The target was bS6, a protein of the small ribosomal subunit from Bacillota.

Target sequence: MPVLCFERSQKRPKGGVHMKKYEIMYIVNASLDDAAFKTVSDRLHATITENGGSIDKVDDWGVKEFAYEIDHMKKGHYVVINVTANNAGVFEFQRLSRISNNVIRIMVVKTESEK

The site comprised the edge and face of a β-sheet, together with a neighbouring helix and nearby loops. The binder was an 80-residue miniprotein whose first strand paired with the edge of that sheet, while its second helix lay against the face.

Starting binder sequence: SEKLRKALAERLGIPEEEAEKKMRSAEDALELYIPRPGEAELEDIINDGKGRKVAMRLKARRYKSGRLEIYLVDVEVLPQ

Predicted structure:
Amino acid sequence: MPVLCFERSQKRPKGGVHMKKYEIMYIVNASLDDAAFKTVSDRLHATITENGGSIDKVDDWGVKEFAYEIDHMKKGHYVVINVTANNAGVFEFQRLSRISNNVIRIMVVKTESEK
Amino acid sequence: SEKLRKALAERLGIPEEEAEKKMRSAEDALELYIPRPGEAELEDIINDGKGRKVAMRLKARRYKSGRLEIYLVDVEVLPQ
């Protein structure tokens, strides 16, 4: 079995100096109390800042109902953040979201002003 | 589309009705969050009702014409 450093199985992009702007929406289990929610959000934001990026804006939309259920839930706690990040930061955000039991959806938006 | 919903149901082994709900929820989110030309990737990280944690990943592109194209990129059962 490969050890933790098997490069062919690693999909992690290398950190770079090329910062881009992203808008990320993430949805957290609505049943979390404020302290648990803060722990989740702080860890997610840290993936960006610890990789050299910044959290430019946080827009907490609060608990909202879904049009359709996600994972048998009818509600989620929505947060939208605007970040300046490199590929490593975004990759780590996505990775942490996948292994975090309380994150149920993320959406990463790269908006083009013109085409 | 109906083809994407059927493909999802087959990949996850769930009823088409459940696949439709998941796809419609994802499509609604994409319509809301790409109001201008651009690209987005949406990932649902959910329990599939069989005790499996899955990542359903879609990409979307909004064109200057206002048309939104949505693609199912992957469905992956995640390690627990």
């Amino acid at each position: 079995m490969p050890v933790l450093c098997f490069e062919r199985s690693q999909k992690r992009p290398k950190g770079g100096v090329h910062m881009k702007k992203y808008e990320i929406m993430y949805i957290v289990n609505a049943s979390l109390d404020d302290a648990a929610f803060k722990t989740v959000s702080d860890r997610l934001h840290a993936t960006i800042t610890e990789n050299g990026g910044s959290i430019d804006k946080v827009d907490d939309w609060g608990v909202k109902e879904f049009a359709y259920e996600i994972d048998h839930m009818k509600k989620g706690h929505y947060v939208v953040i605007n970040v300046t990040a490199n590929n490593a930061g975004v990759f780590e955000f996505q990775r942490l979201s996948r292994i975090s039991n309380n994150v149920i959806r993320i959406m990463v938006v790269k908006t083009e002003s013109e085409k | 589309s109906e083809k994407l919903r059927k493909a999802l149901a087959e990949r996850l082994g769930i009823p088409e009705e459940e696949a439709e709900k998941k796809m419609r929820s994802a499509e609604d989110a994409l319509e809301l969050y790409i109001p201008r030309p651009g690209e987005a990737e949406l990932e649902d990280i959910i329990n599939d009702g069989k005790g499996r944690k899955v990542a359903m990943r879609l990409k979307a592109r909004r064109y200057k014409s206002g048309r939104l194209e949505i693609y199912l990129v992957d469905v992956e059962v995640l390690p627990q």

All structures were models, and every gain, loss or lack of change described here was estimated by computation, not measured. Each mutant was built on the best design so far, called the template.

S25M replaced a serine in the binder's second helix that rested against target Y68 and hydrogen-bonded to target R105. The mutant was predicted to bind worse and was set aside. It could not be placed reliably on the target, so its contacts were unknown. Methionine cannot reproduce the hydroxyl's hydrogen bonding and may have been too long for the space.

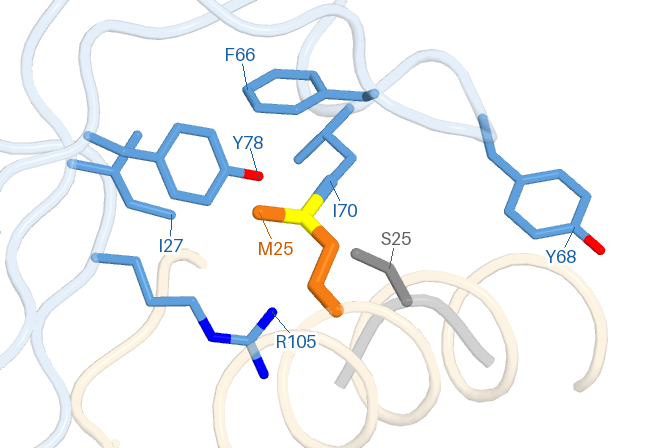
S25M, with the old side chain in gray, the new one in orange, and target residues including Y68, I70 and R105 in blue. Here and below, any dashes link polar atoms that lie close in one sampled model; the discussion ignores those that don't recur across predictions.

L42M changed a leucine in the binder's first strand that lay against target R105 and M107. This mutation was predicted to diminish binding and was not kept. No dependable pose emerged. Branched leucine may have filled this spot better than the more flexible methionine.

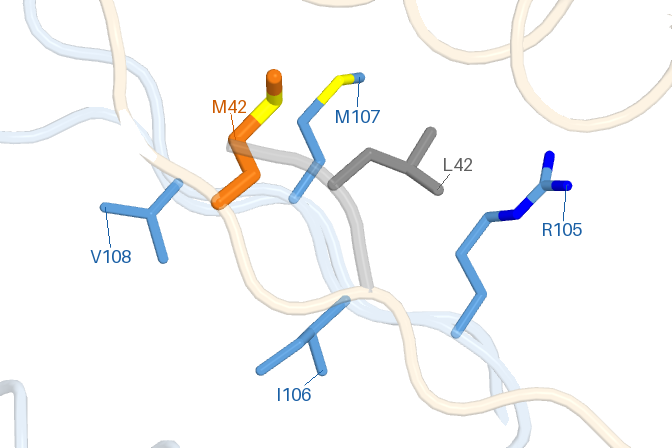
L42M laid onto the earlier design's pose, beside target R105, I106, M107 and V108.

L30F put an aromatic ring on the second helix, where leucine had touched target M107. The mutant was expected to be a stronger binder and became the template. F30 still met M107, and binder A40 now reached that methionine too, although binder I45 lost its packing against target R98. The larger ring probably enclosed the hydrophobic M107 side chain more fully.

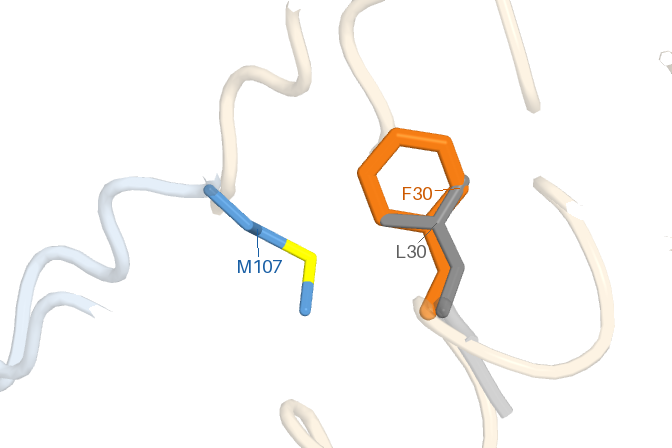
L30F beside target M107.

E43N+R57E altered two binder residues near target R98. E43, in the first strand, had packed against it, formed a salt bridge with it and paired through its backbone with target I106. R57, in the second strand, had held a like charge close to R98. The double mutant was predicted to bind far worse. N43 kept the backbone bond, touched I106 and hydrogen-bonded to R98, while E57 took over the salt bridge. Binder E41 gained a hydrogen bond to target Q94, but binder R24, D44 and N47 lost contacts with target Y68, R105 and D71, respectively. Moving the acid may have shifted the binder, though the pair did not reveal each mutation's share.

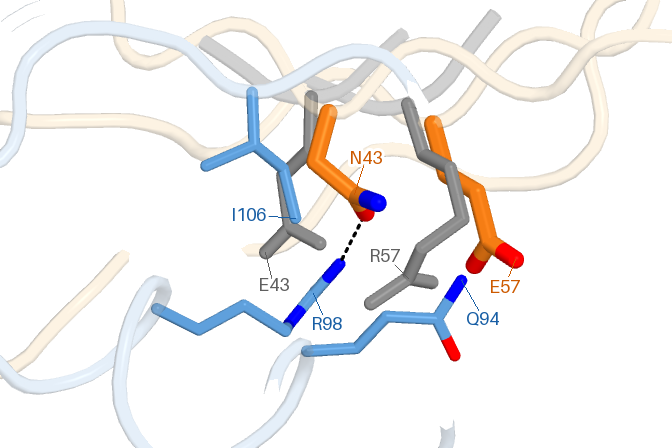
E43N+R57E with target Q94, R98 and I106.

K21I replaced a second-helix lysine that only grazed target Y68 in the template. It was predicted to diminish binding sharply. I21 brushed target Y68 and E69, and binder I45 gained packing against target S97 and R98. These contacts did not explain the loss.

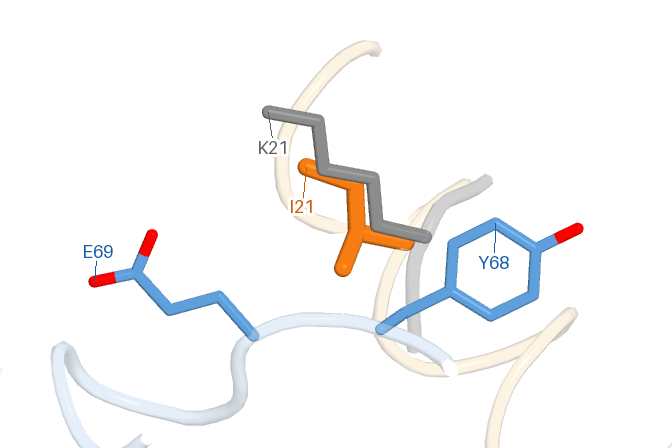
K21I near target Y68 and E69.

R57E, this time alone, reversed the positive charge that the binder held beside target R98. The mutant was expected to be a much weaker binder. E57 made no lasting contact with the target, and binder A40 came away from target M107. Both mutants carrying R57E had thus fared badly, suggesting that the arginine did something useful despite the apparent repulsion, perhaps balancing acidic residues within the binder.

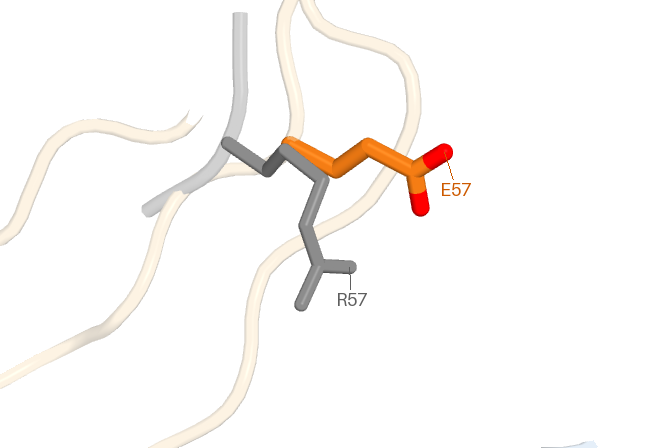
R57E, with the old binder laid onto the new pose and no target residue close enough to draw.

Y33R+L42P changed a second-helix tyrosine that lay on target M25, W61 and M107, along with the strand leucine that touched target R105 and M107. This mutant was predicted to bind far worse, and its position on the target was uncertain. Either mutation could have been responsible. Arginine brought a charge to a largely hydrophobic patch, while proline lacks a backbone NH and tends to distort strands.

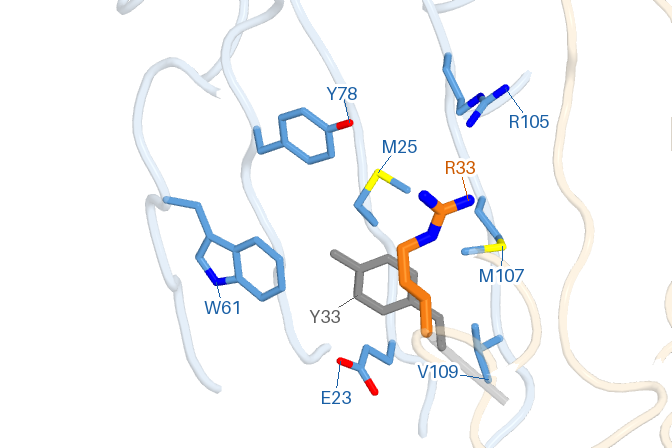
Y33R laid onto the earlier design's pose, among target residues including E23, M25, W61 and M107.

E76G removed a side chain in the binder's third strand that had made only glancing contact with target R98. It was predicted to diminish binding greatly. G76 had no persistent partner on the target, and binder A40 lost its contact with target M107. Glycine favors strands poorly, so the cost may have come from loosening the binder's own sheet.

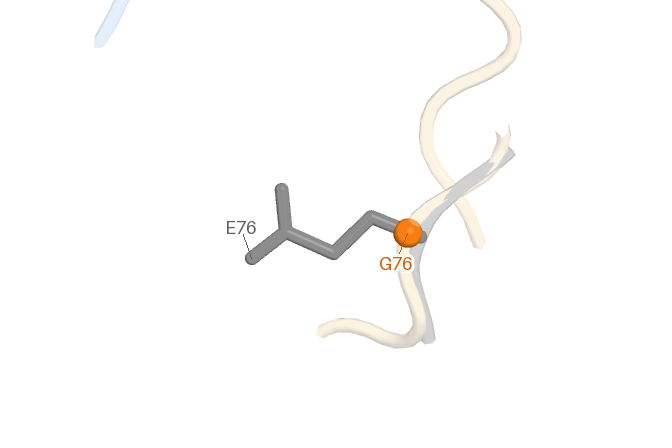
E76G, with the old binder laid onto the new pose and no target residue within drawing range.

Y33M exchanged the tyrosine over target M25, W61 and M107 for a flexible, nonpolar side chain. The mutant was predicted to bind far better and became the template, which now carried L30F+Y33M. M33 kept target M25 and M107, gave up W61, and reached target E23 and V80. Elsewhere, binder D44 stopped packing against target R105. Methionine probably settled into the sheet's surface in a way the rigid ring could not, without the charge that arginine had brought.

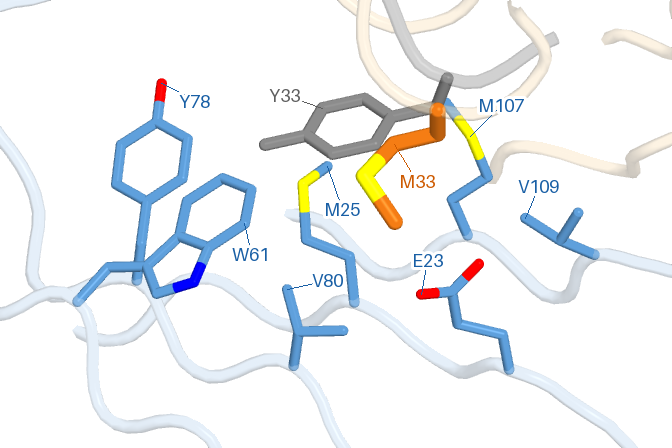
Y33M among target residues including E23, M25, W61, V80 and M107.

D44W+L78W replaced a first-strand aspartate that formed a salt bridge with target R105 and a loop leucine that leaned on target R98. The result was expected to be a far weaker binder, and no trustworthy complex was obtained. Loss of the salt bridge and crowding by either tryptophan were plausible causes that could not be separated.

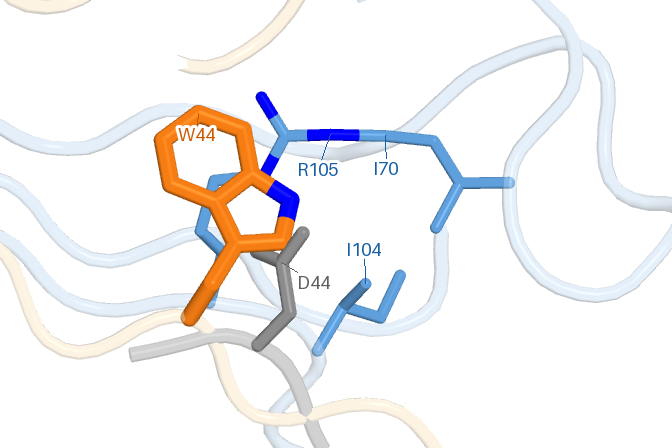
D44W with target I70, I104 and R105.

A29F+P37E changed a second-helix alanine that lightly touched target M25, R105 and M107, and a loop proline whose backbone hydrogen-bonded to that of target E112. The mutant was predicted to bind worse. F29 packed broadly against target M25, I27, Y78, R105 and M107, whereas E37 held no stable contact. Losing the proline's grip on the loop may have outweighed the new packing, or the ring itself may have fitted awkwardly.

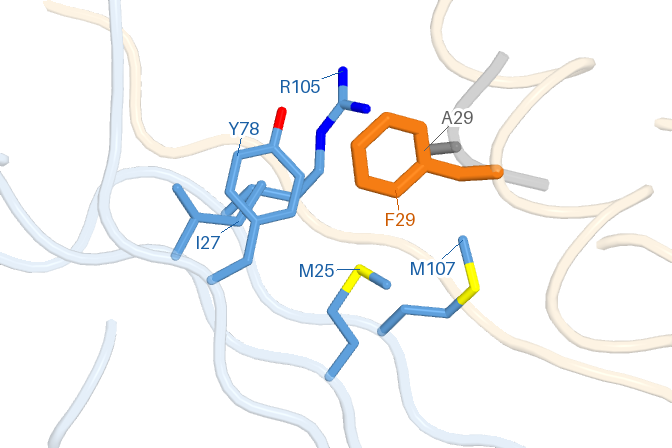
A29F with target M25, I27, Y78, R105 and M107.

K21F+D44F put phenylalanines in place of the lysine at the fringe of target Y68 and the aspartate paired with target R105. Together they were predicted to diminish binding severely, and the pose was too uncertain to read. Every mutant that altered either position had ranked far below its template. That was consistent with a need for both charged residues, although D44 was never changed alone.

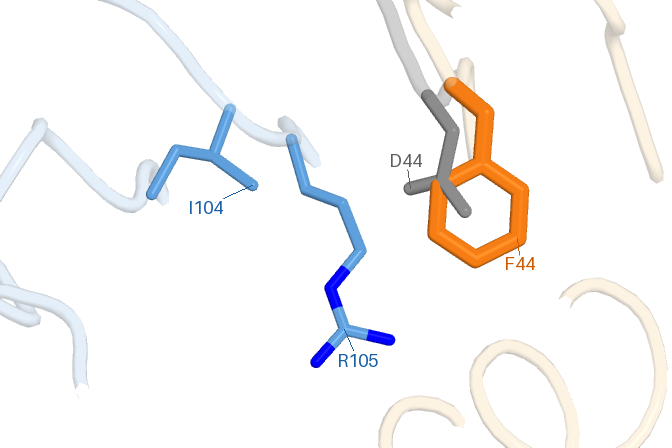
D44F beside target I104 and R105.

K3R swapped one basic residue for another in the binder's first helix, at a position with no regular target contact. The mutant was predicted to bind about as well as the template, which was retained. R3 also stayed out of the interface, the likely reason for the neutral result. Binder D44 regained its packing against target R105 to no evident benefit.

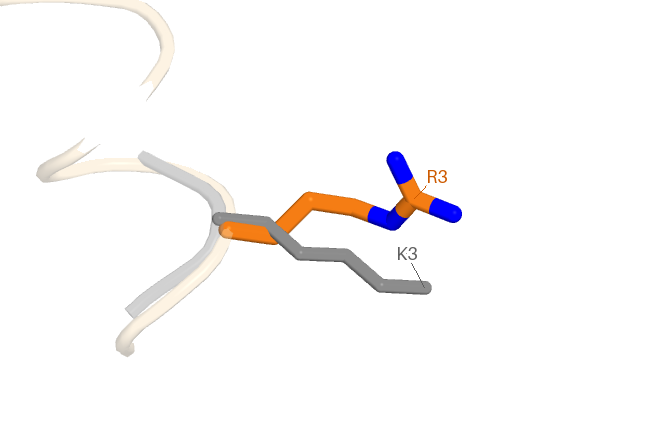
K3R, with no target residue near enough to be shown.

N47H changed a first-strand asparagine that hydrogen-bonded to target D71. Predicted binding was essentially unchanged, and the template stayed as it was. H47 kept a hydrogen bond to D71 and added a backbone one, while binder D44 again packed on target R105. Histidine and asparagine seemed to serve equally well as polar partners for this aspartate.

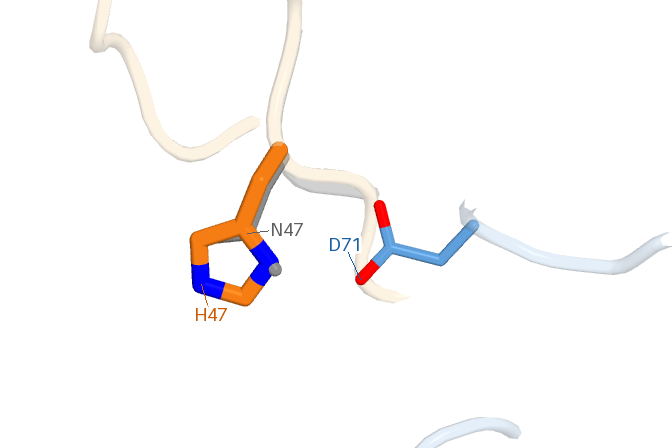
N47H beside target D71.

S25D placed an acid at the binder serine that hydrogen-bonded to target R105. The mutant was expected to be a much weaker binder. D25 nevertheless formed a salt bridge with R105 and packed against target Y68 and I70. Stripping water from a carboxylate beside those residues may have cost more than the bridge returned. Taken with S25M, this suggested a niche suited to a small, uncharged, polar side chain.

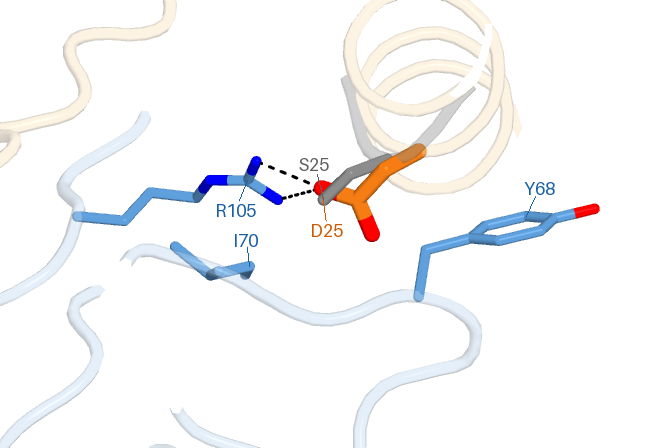
S25D with target Y68, I70 and R105.

R24M replaced a second-helix arginine that lay against target Y68. It was predicted to leave binding about the same and was not carried forward. M24 still lay on Y68. Binder D44 gained packing on target R105, and binder E43 lost its packing on target R98. The Y68 contact probably depended more on a long side chain than on its charge.

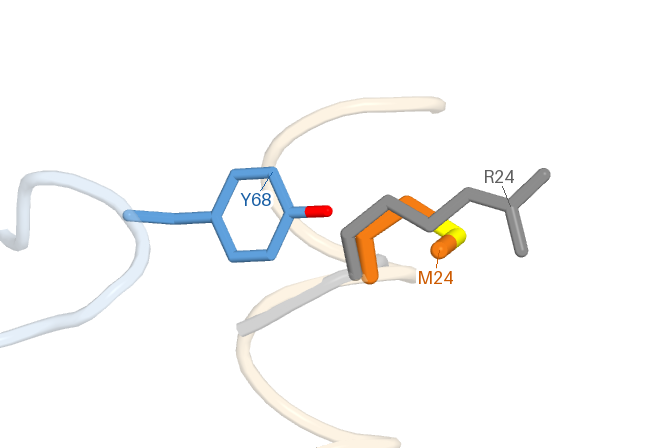
R24M beside target Y68.

E41I+N47H changed two first-strand residues, a glutamate whose backbone paired with target V108 and the asparagine bonded to target D71. The pair was predicted to boost binding and was adopted. I41 preserved the backbone pairing and added packing against target F6, while H47 bonded to D71 as it had in the single mutant. Binder I46 and A55 also gained contacts with target D71 and R98, respectively. Since N47H alone had been neutral on the same template, the gain most likely came from E41I, though cooperation was not excluded. Isoleucine suits strands and offered a nonpolar surface to the F6 ring.

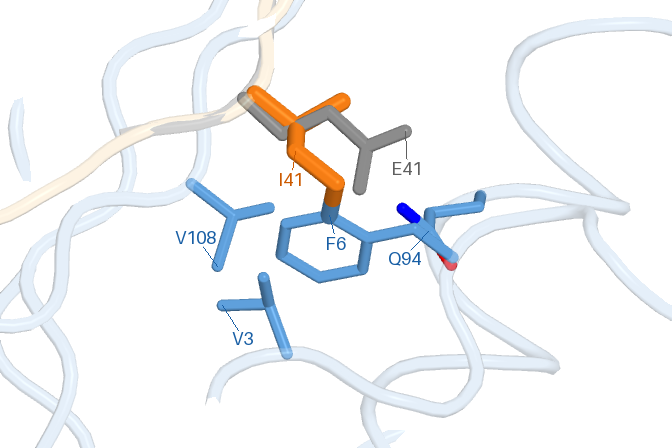
E41I with target V3, F6, Q94 and V108.

The best design overall was L30F+Y33M+E41I+N47H. It was predicted to bind far better than the starting binder, and its interface was modelled with confidence.

Final binder sequence: SEKLRKALAERLGIPEEEAEKKMRSAEDAFELMIPRPGEAILEDIIHDGKGRKVAMRLKARRYKSGRLEIYLVDVEVLPQ

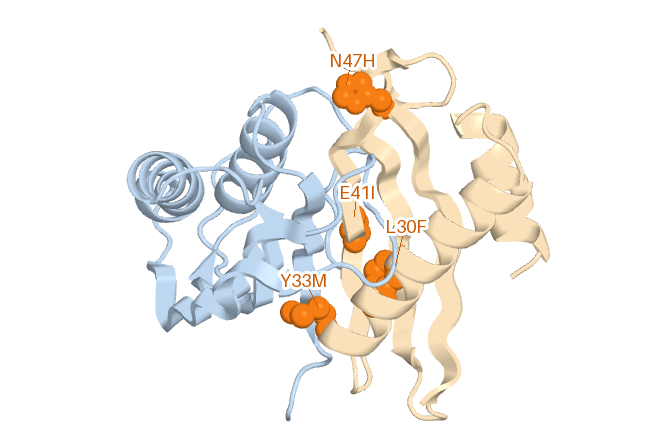
The whole final complex, with the target in pale blue, the binder in pale orange and the side chains that differ from the start as orange spheres.

Against this target, the predictions favored a binder that extended the sheet, with the backbones of binder residues 39, 41, 43 and 45 bonded to target K110, V108, I106 and I104, and binder P37 continuing the pairing to target E112. They favored well-fitted hydrophobic side chains around target M107: phenylalanine at binder position 30, leucine at 42 and especially methionine at 33, which also reached target M25 and V80. A nonpolar, strand-forming residue at binder position 41 appeared to suit target F6.

Around that core, the preferred designs kept binder S25 and D44 against target R105, binder E43 against target R98, and asparagine or histidine at binder position 47 against target D71. Binder positions 3 and 24 tolerated the substitutions tried. The predictions disfavored a long or acidic residue at position 25, as well as the double mutants that brought proline into the pairing strand or aromatics to position 44. They also disfavored the replacements tried for binder K21, R57 and E76, although these residues made little useful contact with the target. A new salt bridge or broader packing was not enough in itself to improve predicted binding.